Student: The target is a PadR family transcriptional regulator from Thermoprotei, possibly just one domain of it.

Target sequence: MKGEVKEFRRELLSVAYTLLTLLVIGNYPGPIYGYKIIQLVNSLSDGKIVFKEGTLYPVLKKLSKLKLLDSFWGLAGNGPPRKYYTITELGEKCLEDLLSMWDEMVQTINMVREKLERGEIT

Starting minibinder: SEEEKLEIKEEVIKILMIYDKEADKLIEDVEPGDEDNPNVKKVDAILQFMDSFADKVNEALKQ

Where is the site?

Tutor: It spans the target's helical surface around R10 and Y57, and its strands and loop from W73 to K83. The binder presents two helices and their connecting loop. All structures and binding effects here are computed and still need experimental confirmation.

Student: How would V40Q+L47N change the binder's engagement with the target?

Tutor: It is predicted to weaken it greatly. On helix 2, Q40 adds a hydrogen bond to the backbone of target T55, but N47 loses leucine's contact with target Y57. A small polar group may suit that aromatic neighbour poorly.

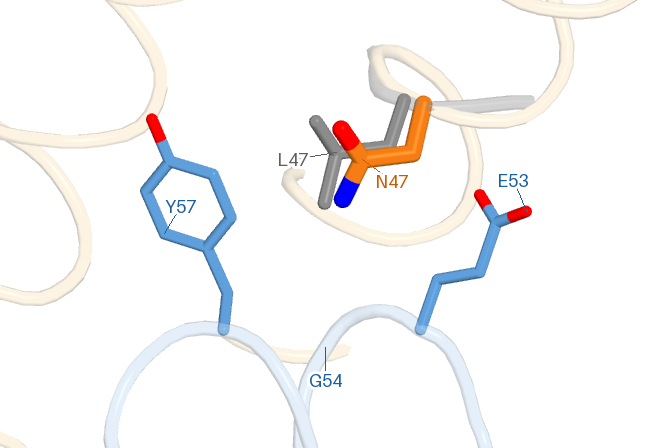
L47N near target E53, G54 and Y57, with the old side chain gray, the new orange and the target blue. Here and below, any dashes link polar atoms that lie close in one sampled model; only those that persist from model to model count as bonds in the text.

Student: Would L16I+E28K+E35P make binding worse or better?

Tutor: Much worse, in the prediction. The binder's loop loses E35's salt bridge to target R9 and hydrogen bond to target Y17, which proline cannot make. I16 still touches target W73, and position 28 has no steady contact either way.

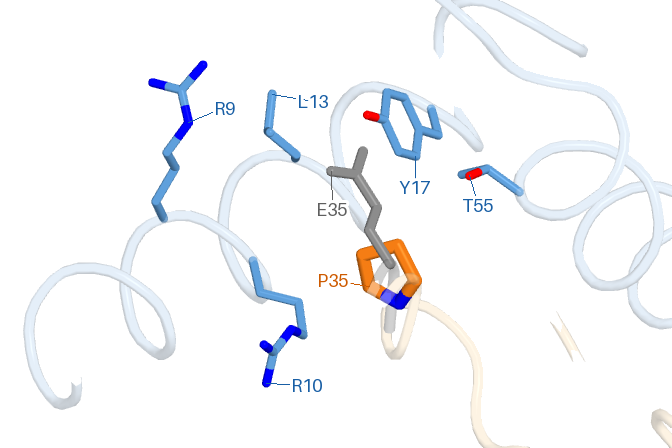
E35P near target R9, Y17 and T55.

Student: What would you expect M17G+E35A to do to binding?

Tutor: I expect it to weaken. G17, on helix 1, scarcely reaches target W73, where methionine rested, and A35 is too short for target R9 and Y17. Either loss could matter.

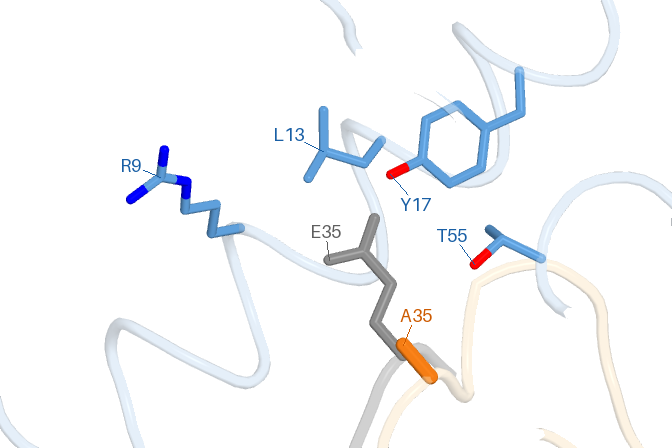
E35A near target R9, Y17 and T55.

Student: Would D20E+A54S make the binder better?

Tutor: The prediction says yes, so this mutant becomes the parent. On helix 1, E20 keeps the salt bridge to target K83 while leaving Y57 and W73. On helix 2, S54 hydrogen-bonds to the backbone of target P81, which alanine only grazed. That new bond may help.

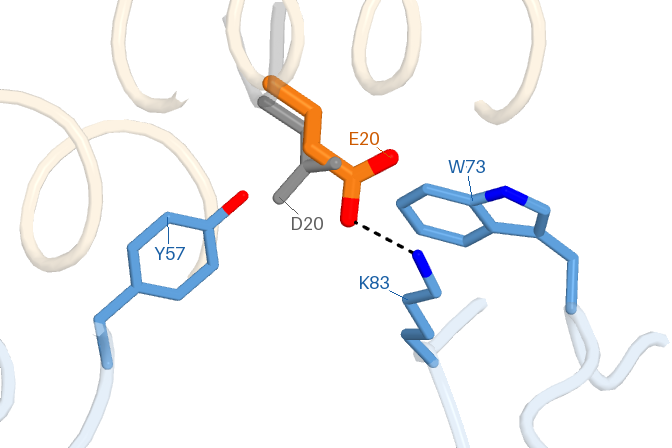
D20E near target Y57, W73 and K83.

Student: How would M17E+L47F change engagement?

Tutor: Predicted engagement is about unchanged, so the parent stays. E17 keeps methionine's contact with target W73 and adds a hydrogen bond. F47 lies against target E53 and Y57 as leucine does, so a ring seems to fit.

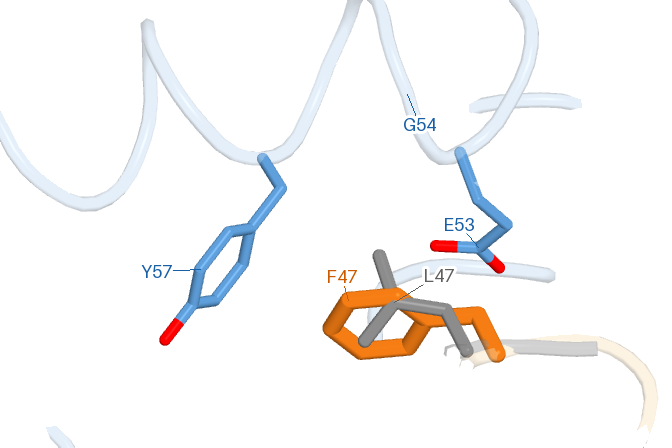
L47F near target E53, G54 and Y57.

Student: Hypothetically, is E35T+M50E worse or better?

Tutor: Far worse, as modelled. T35 still touches target Y17 but loses that hydrogen bond and the salt bridge to target R9. E50 places a charge where methionine brushed target W73 and finds no steady partner, which may also cost.

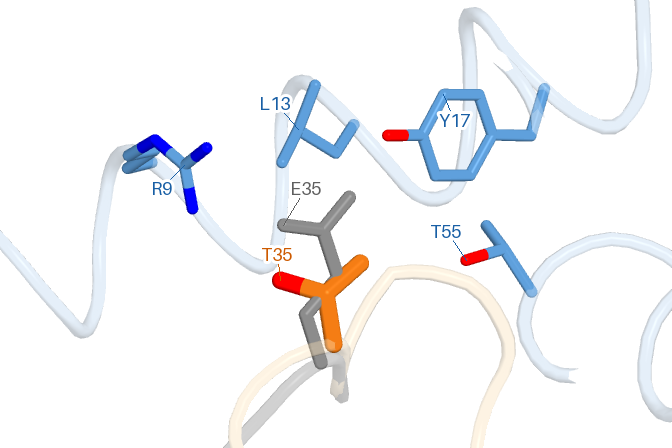
E35T near target R9, L13 and Y17.

Student: What should I13E+D44L+N58Q do to binding strength?

Tutor: It is expected to fall sharply. E13 loses target P81 and brings charge against W73 and L75, a largely nonpolar patch. L44 cannot make aspartate's hydrogen bonds to the backbone of target E53 and G54. Q58 keeps asparagine's contacts, so I suspect the other two.

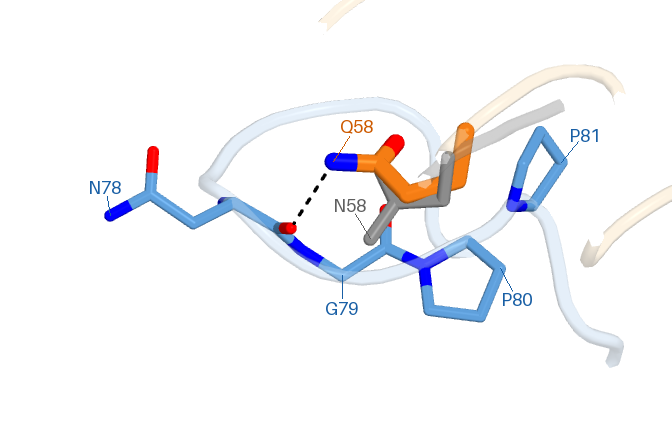
N58Q near target N78, G79 and P80.

Student: Would D34R+D51E improve the binder?

Tutor: Probably not; the prediction is worse. R34 gains a salt bridge to target E7 but sits near the like-charged R10, where aspartate lay, and may be repelled. E51 keeps the salt bridge to target R82 and adds contact with Y35.

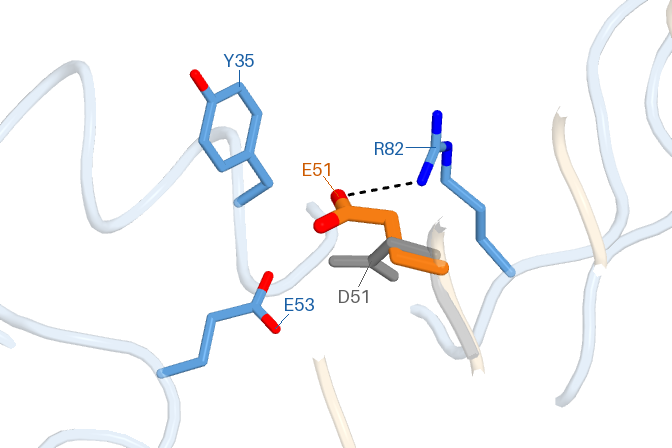
D51E near target Y35, E53 and R82.

Student: How would L6Y+D34E affect engagement?

Tutor: Hardly at all in the model, and it is not kept. Y6 takes over leucine's contact with target L75, and E34 remains an acid beside target R10. Neither finds a new partner.

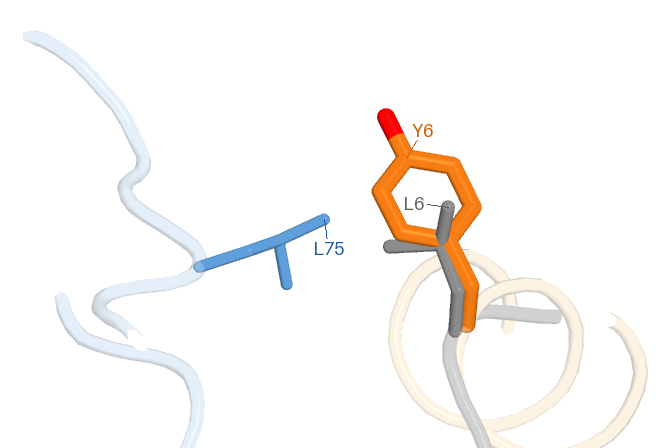
L6Y beside target L75.

Student: Would P32I+K62N make binding worse or better?

Tutor: Better, by prediction, making this the new parent. In the loop, I32 keeps proline's contacts with target S14, V59 and K62 and adds Y17 and P58, perhaps filling that surface more fully. Its backbone hydrogen bond shifts from target S14 to R10. At the binder's tail, N62 bonds to the backbone of target N78, which lysine only skimmed.

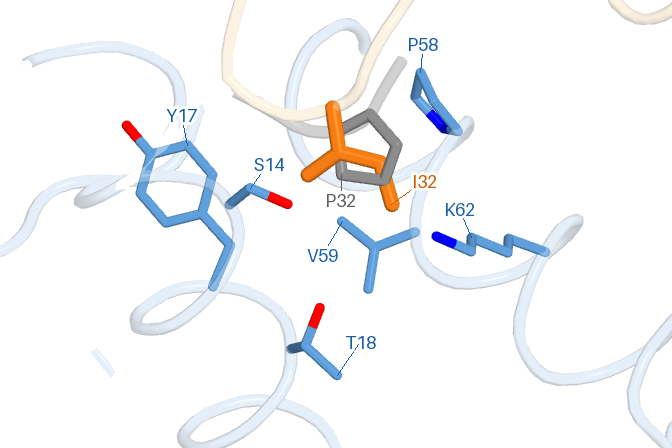
P32I among target S14, Y17, P58, V59 and K62.

Student: What do you expect from E22I+D29E+L47Y?

Tutor: Stronger predicted binding, and this mutant takes over as parent. Positions 22 and 29 have no steady target contact before or after. Y47 meets target E53 and Y57 as leucine does, while binder Q48 gains a hydrogen bond to E53. The contacts don't clearly explain the gain.

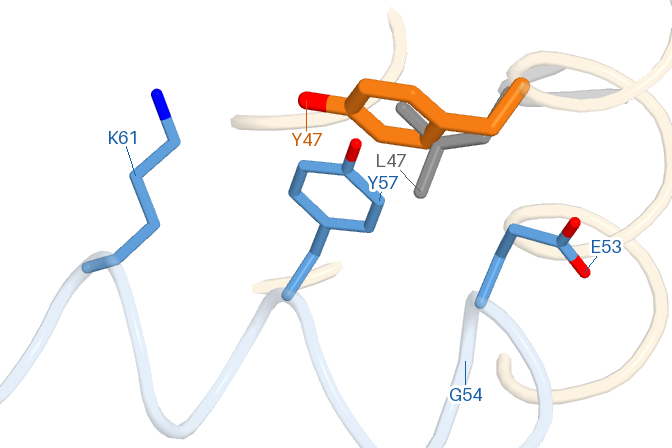
L47Y near target E53, Y57 and K61.

Student: Would Y47L+S54A make the binder better?

Tutor: Probably not; it is modelled as worse. L47 retains tyrosine's partners, but A54 has no hydroxyl for the backbone of target P81. This suggests that the tyrosine, the serine or both contribute.

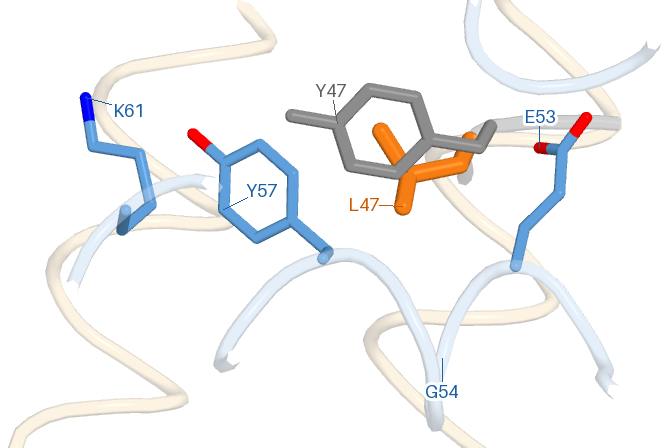
Y47L near target E53, Y57 and K61.

Student: How would D24E+N58Q change engagement?

Tutor: It leaves computed engagement much the same, and the parent stands. On helix 1, E24 trades the salt bridge to target K61 for a hydrogen bond through its own backbone. Q58 preserves the amide's bond to the backbone of target N78.

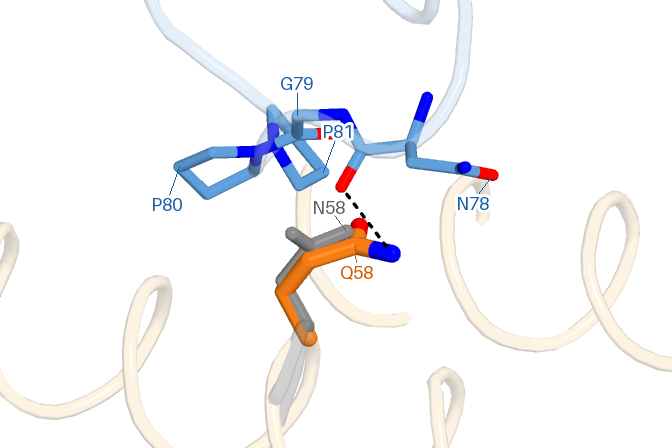
N58Q near target N78, G79 and P80.

Student: Is Q48S+S54K likely to be worse or better?

Tutor: Worse, the model predicts. S48 loses glutamine's hydrogen bond to target E53. K54 loses the bond to target P81 and puts positive charge near R82, whose salt bridges to binder D51 and D55 disappear. The lysine may be disrupting that acidic cluster.

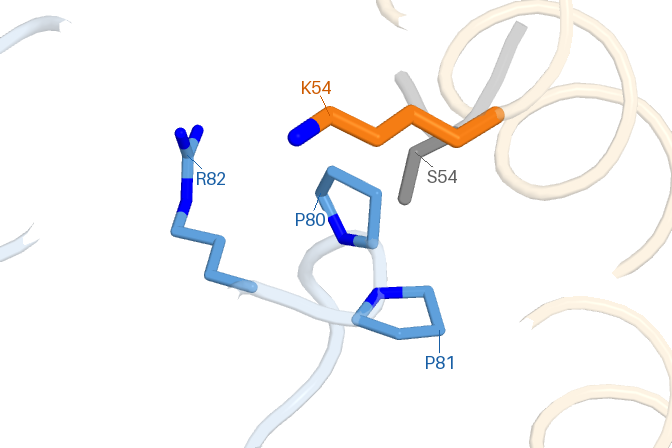
S54K near target P80, P81 and R82.

Student: What would E20R+E31N do to binding?

Tutor: Weaken it greatly, according to the prediction. E20 pairs with target K61 and K83, whereas R20 faces K83 with like charge, despite a new hydrogen bond to target Y85. N31 gives up the loop's salt bridge to target R10. These basic patches seem to prefer acids.

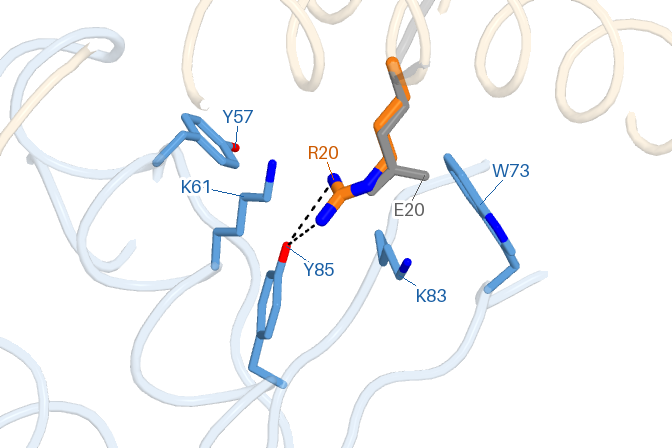
E20R near target K61, K83 and Y85.

Student: Would V43N+D44W improve the binder?

Tutor: Probably not; predicted binding is far worse. N43 loses valine's contact with target G54. W44 touches target I38, E53, G54 and Y57 but forfeits aspartate's hydrogen bonds to the target backbone. Added bulk seems a poor substitute for them.

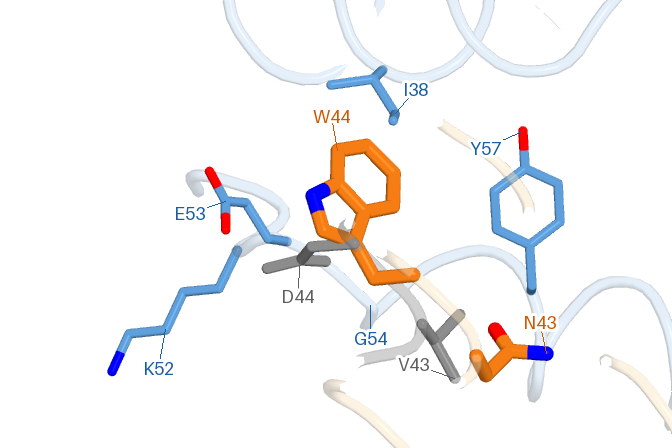
V43N+D44W near target I38, E53, G54 and Y57.

Student: How would L16I+E31A change engagement?

Tutor: It weakens in the model. I16, branching closer to its backbone, keeps target W73 but misses P81. A31 still touches target R10 but has no charge to pair with it. Both changes may contribute.

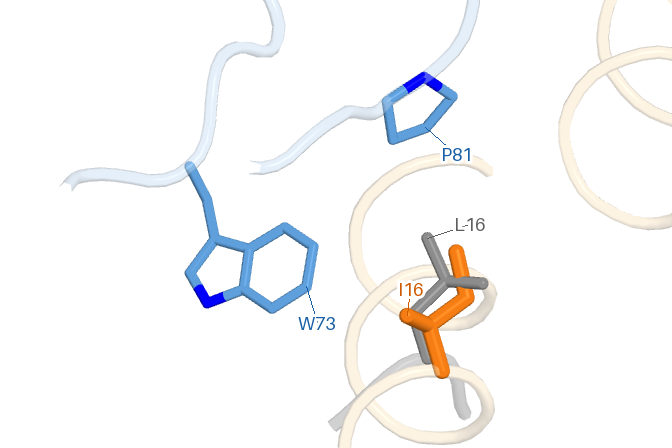
L16I near target W73 and P81.

Student: Would S1G+E35P+Y47L be worse or better?

Tutor: Worse is the prediction. Position 1 has no steady target contact either way. P35 keeps target L13 but loses R9 and Y17, while L47 swaps the ring for a smaller group against target E53 and Y57. Their effects can't be separated.

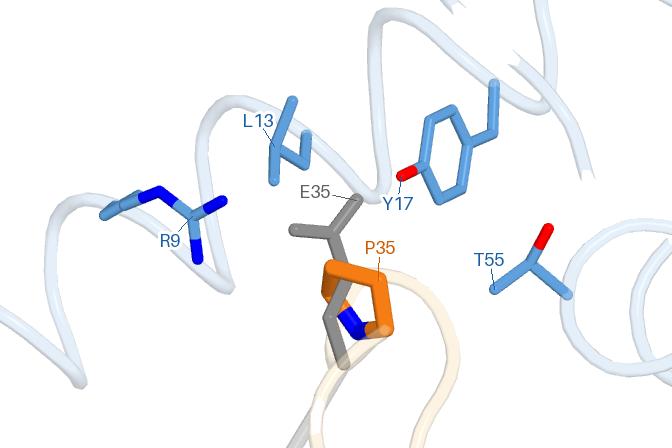
E35P near target R9, L13 and Y17.

Student: What would you expect E20D+E35K+N58Q to do?

Tutor: Little to predicted binding, so the parent remains. D20 keeps both salt bridges, to target K61 and K83, and Q58 keeps its bond to target N78. K35 touches target L13 but loses R9 and Y17. Those polar links therefore look dispensable here, unless the other mutations compensate.

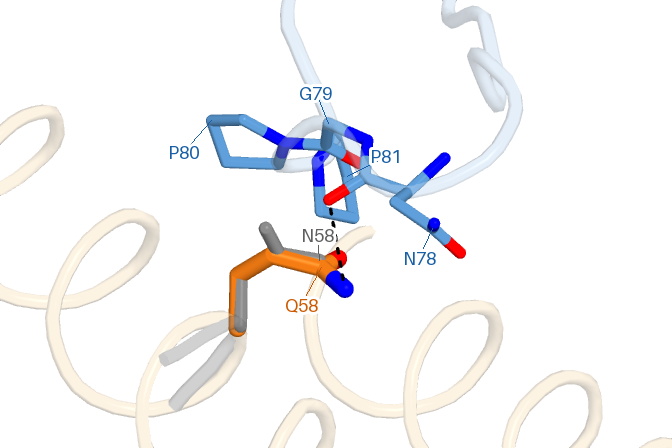
N58Q near target N78, G79 and P80.

Student: Which design is best overall?

Tutor: The one carrying D20E+E22I+D29E+P32I+L47Y+A54S+K62N. It is predicted to bind far better than the start, and its modelled interface is confident.

Final sequence: SEEEKLEIKEEVIKILMIYEKIADKLIEEVEIGDEDNPNVKKVDAIYQFMDSFSDKVNEALNQ

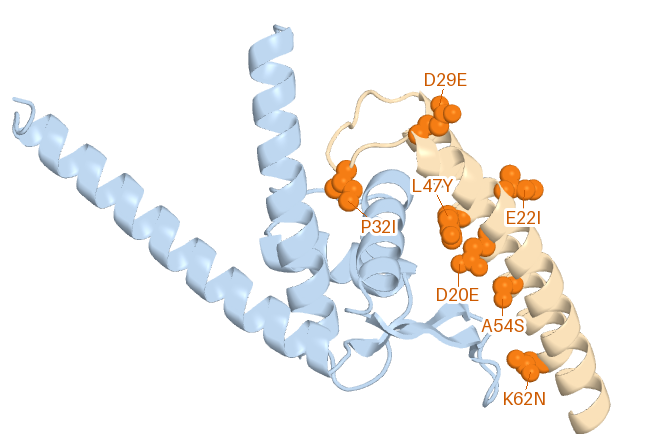
The final complex, with the target pale blue, the binder pale orange and side chains differing from the start as orange spheres.

Student: What does this target want from a binder?

Tutor: The predictions favor nonpolar side chains at binder positions 13 and 16 against target W73 and P81, isoleucine at 32 against target Y17, P58 and V59, and a large hydrophobic residue at 47, best seen with tyrosine, against target Y57. They favor acids at binder 20, 31, 51 and 55, facing target K61, K83, R10 and R82. Binder D44, S54 and amides at 58 and 62 supply hydrogen bonds to the target's backbone. At binder 35, the long glutamate or lysine fares better than alanine, threonine or proline.

They disfavor positive charge at binder 20, 34 or 54, charge at 13, isoleucine at 16, asparagine at 47 and bulky hydrophobic residues at 44. Every mutant combines mutations, so each single-position preference is an inference.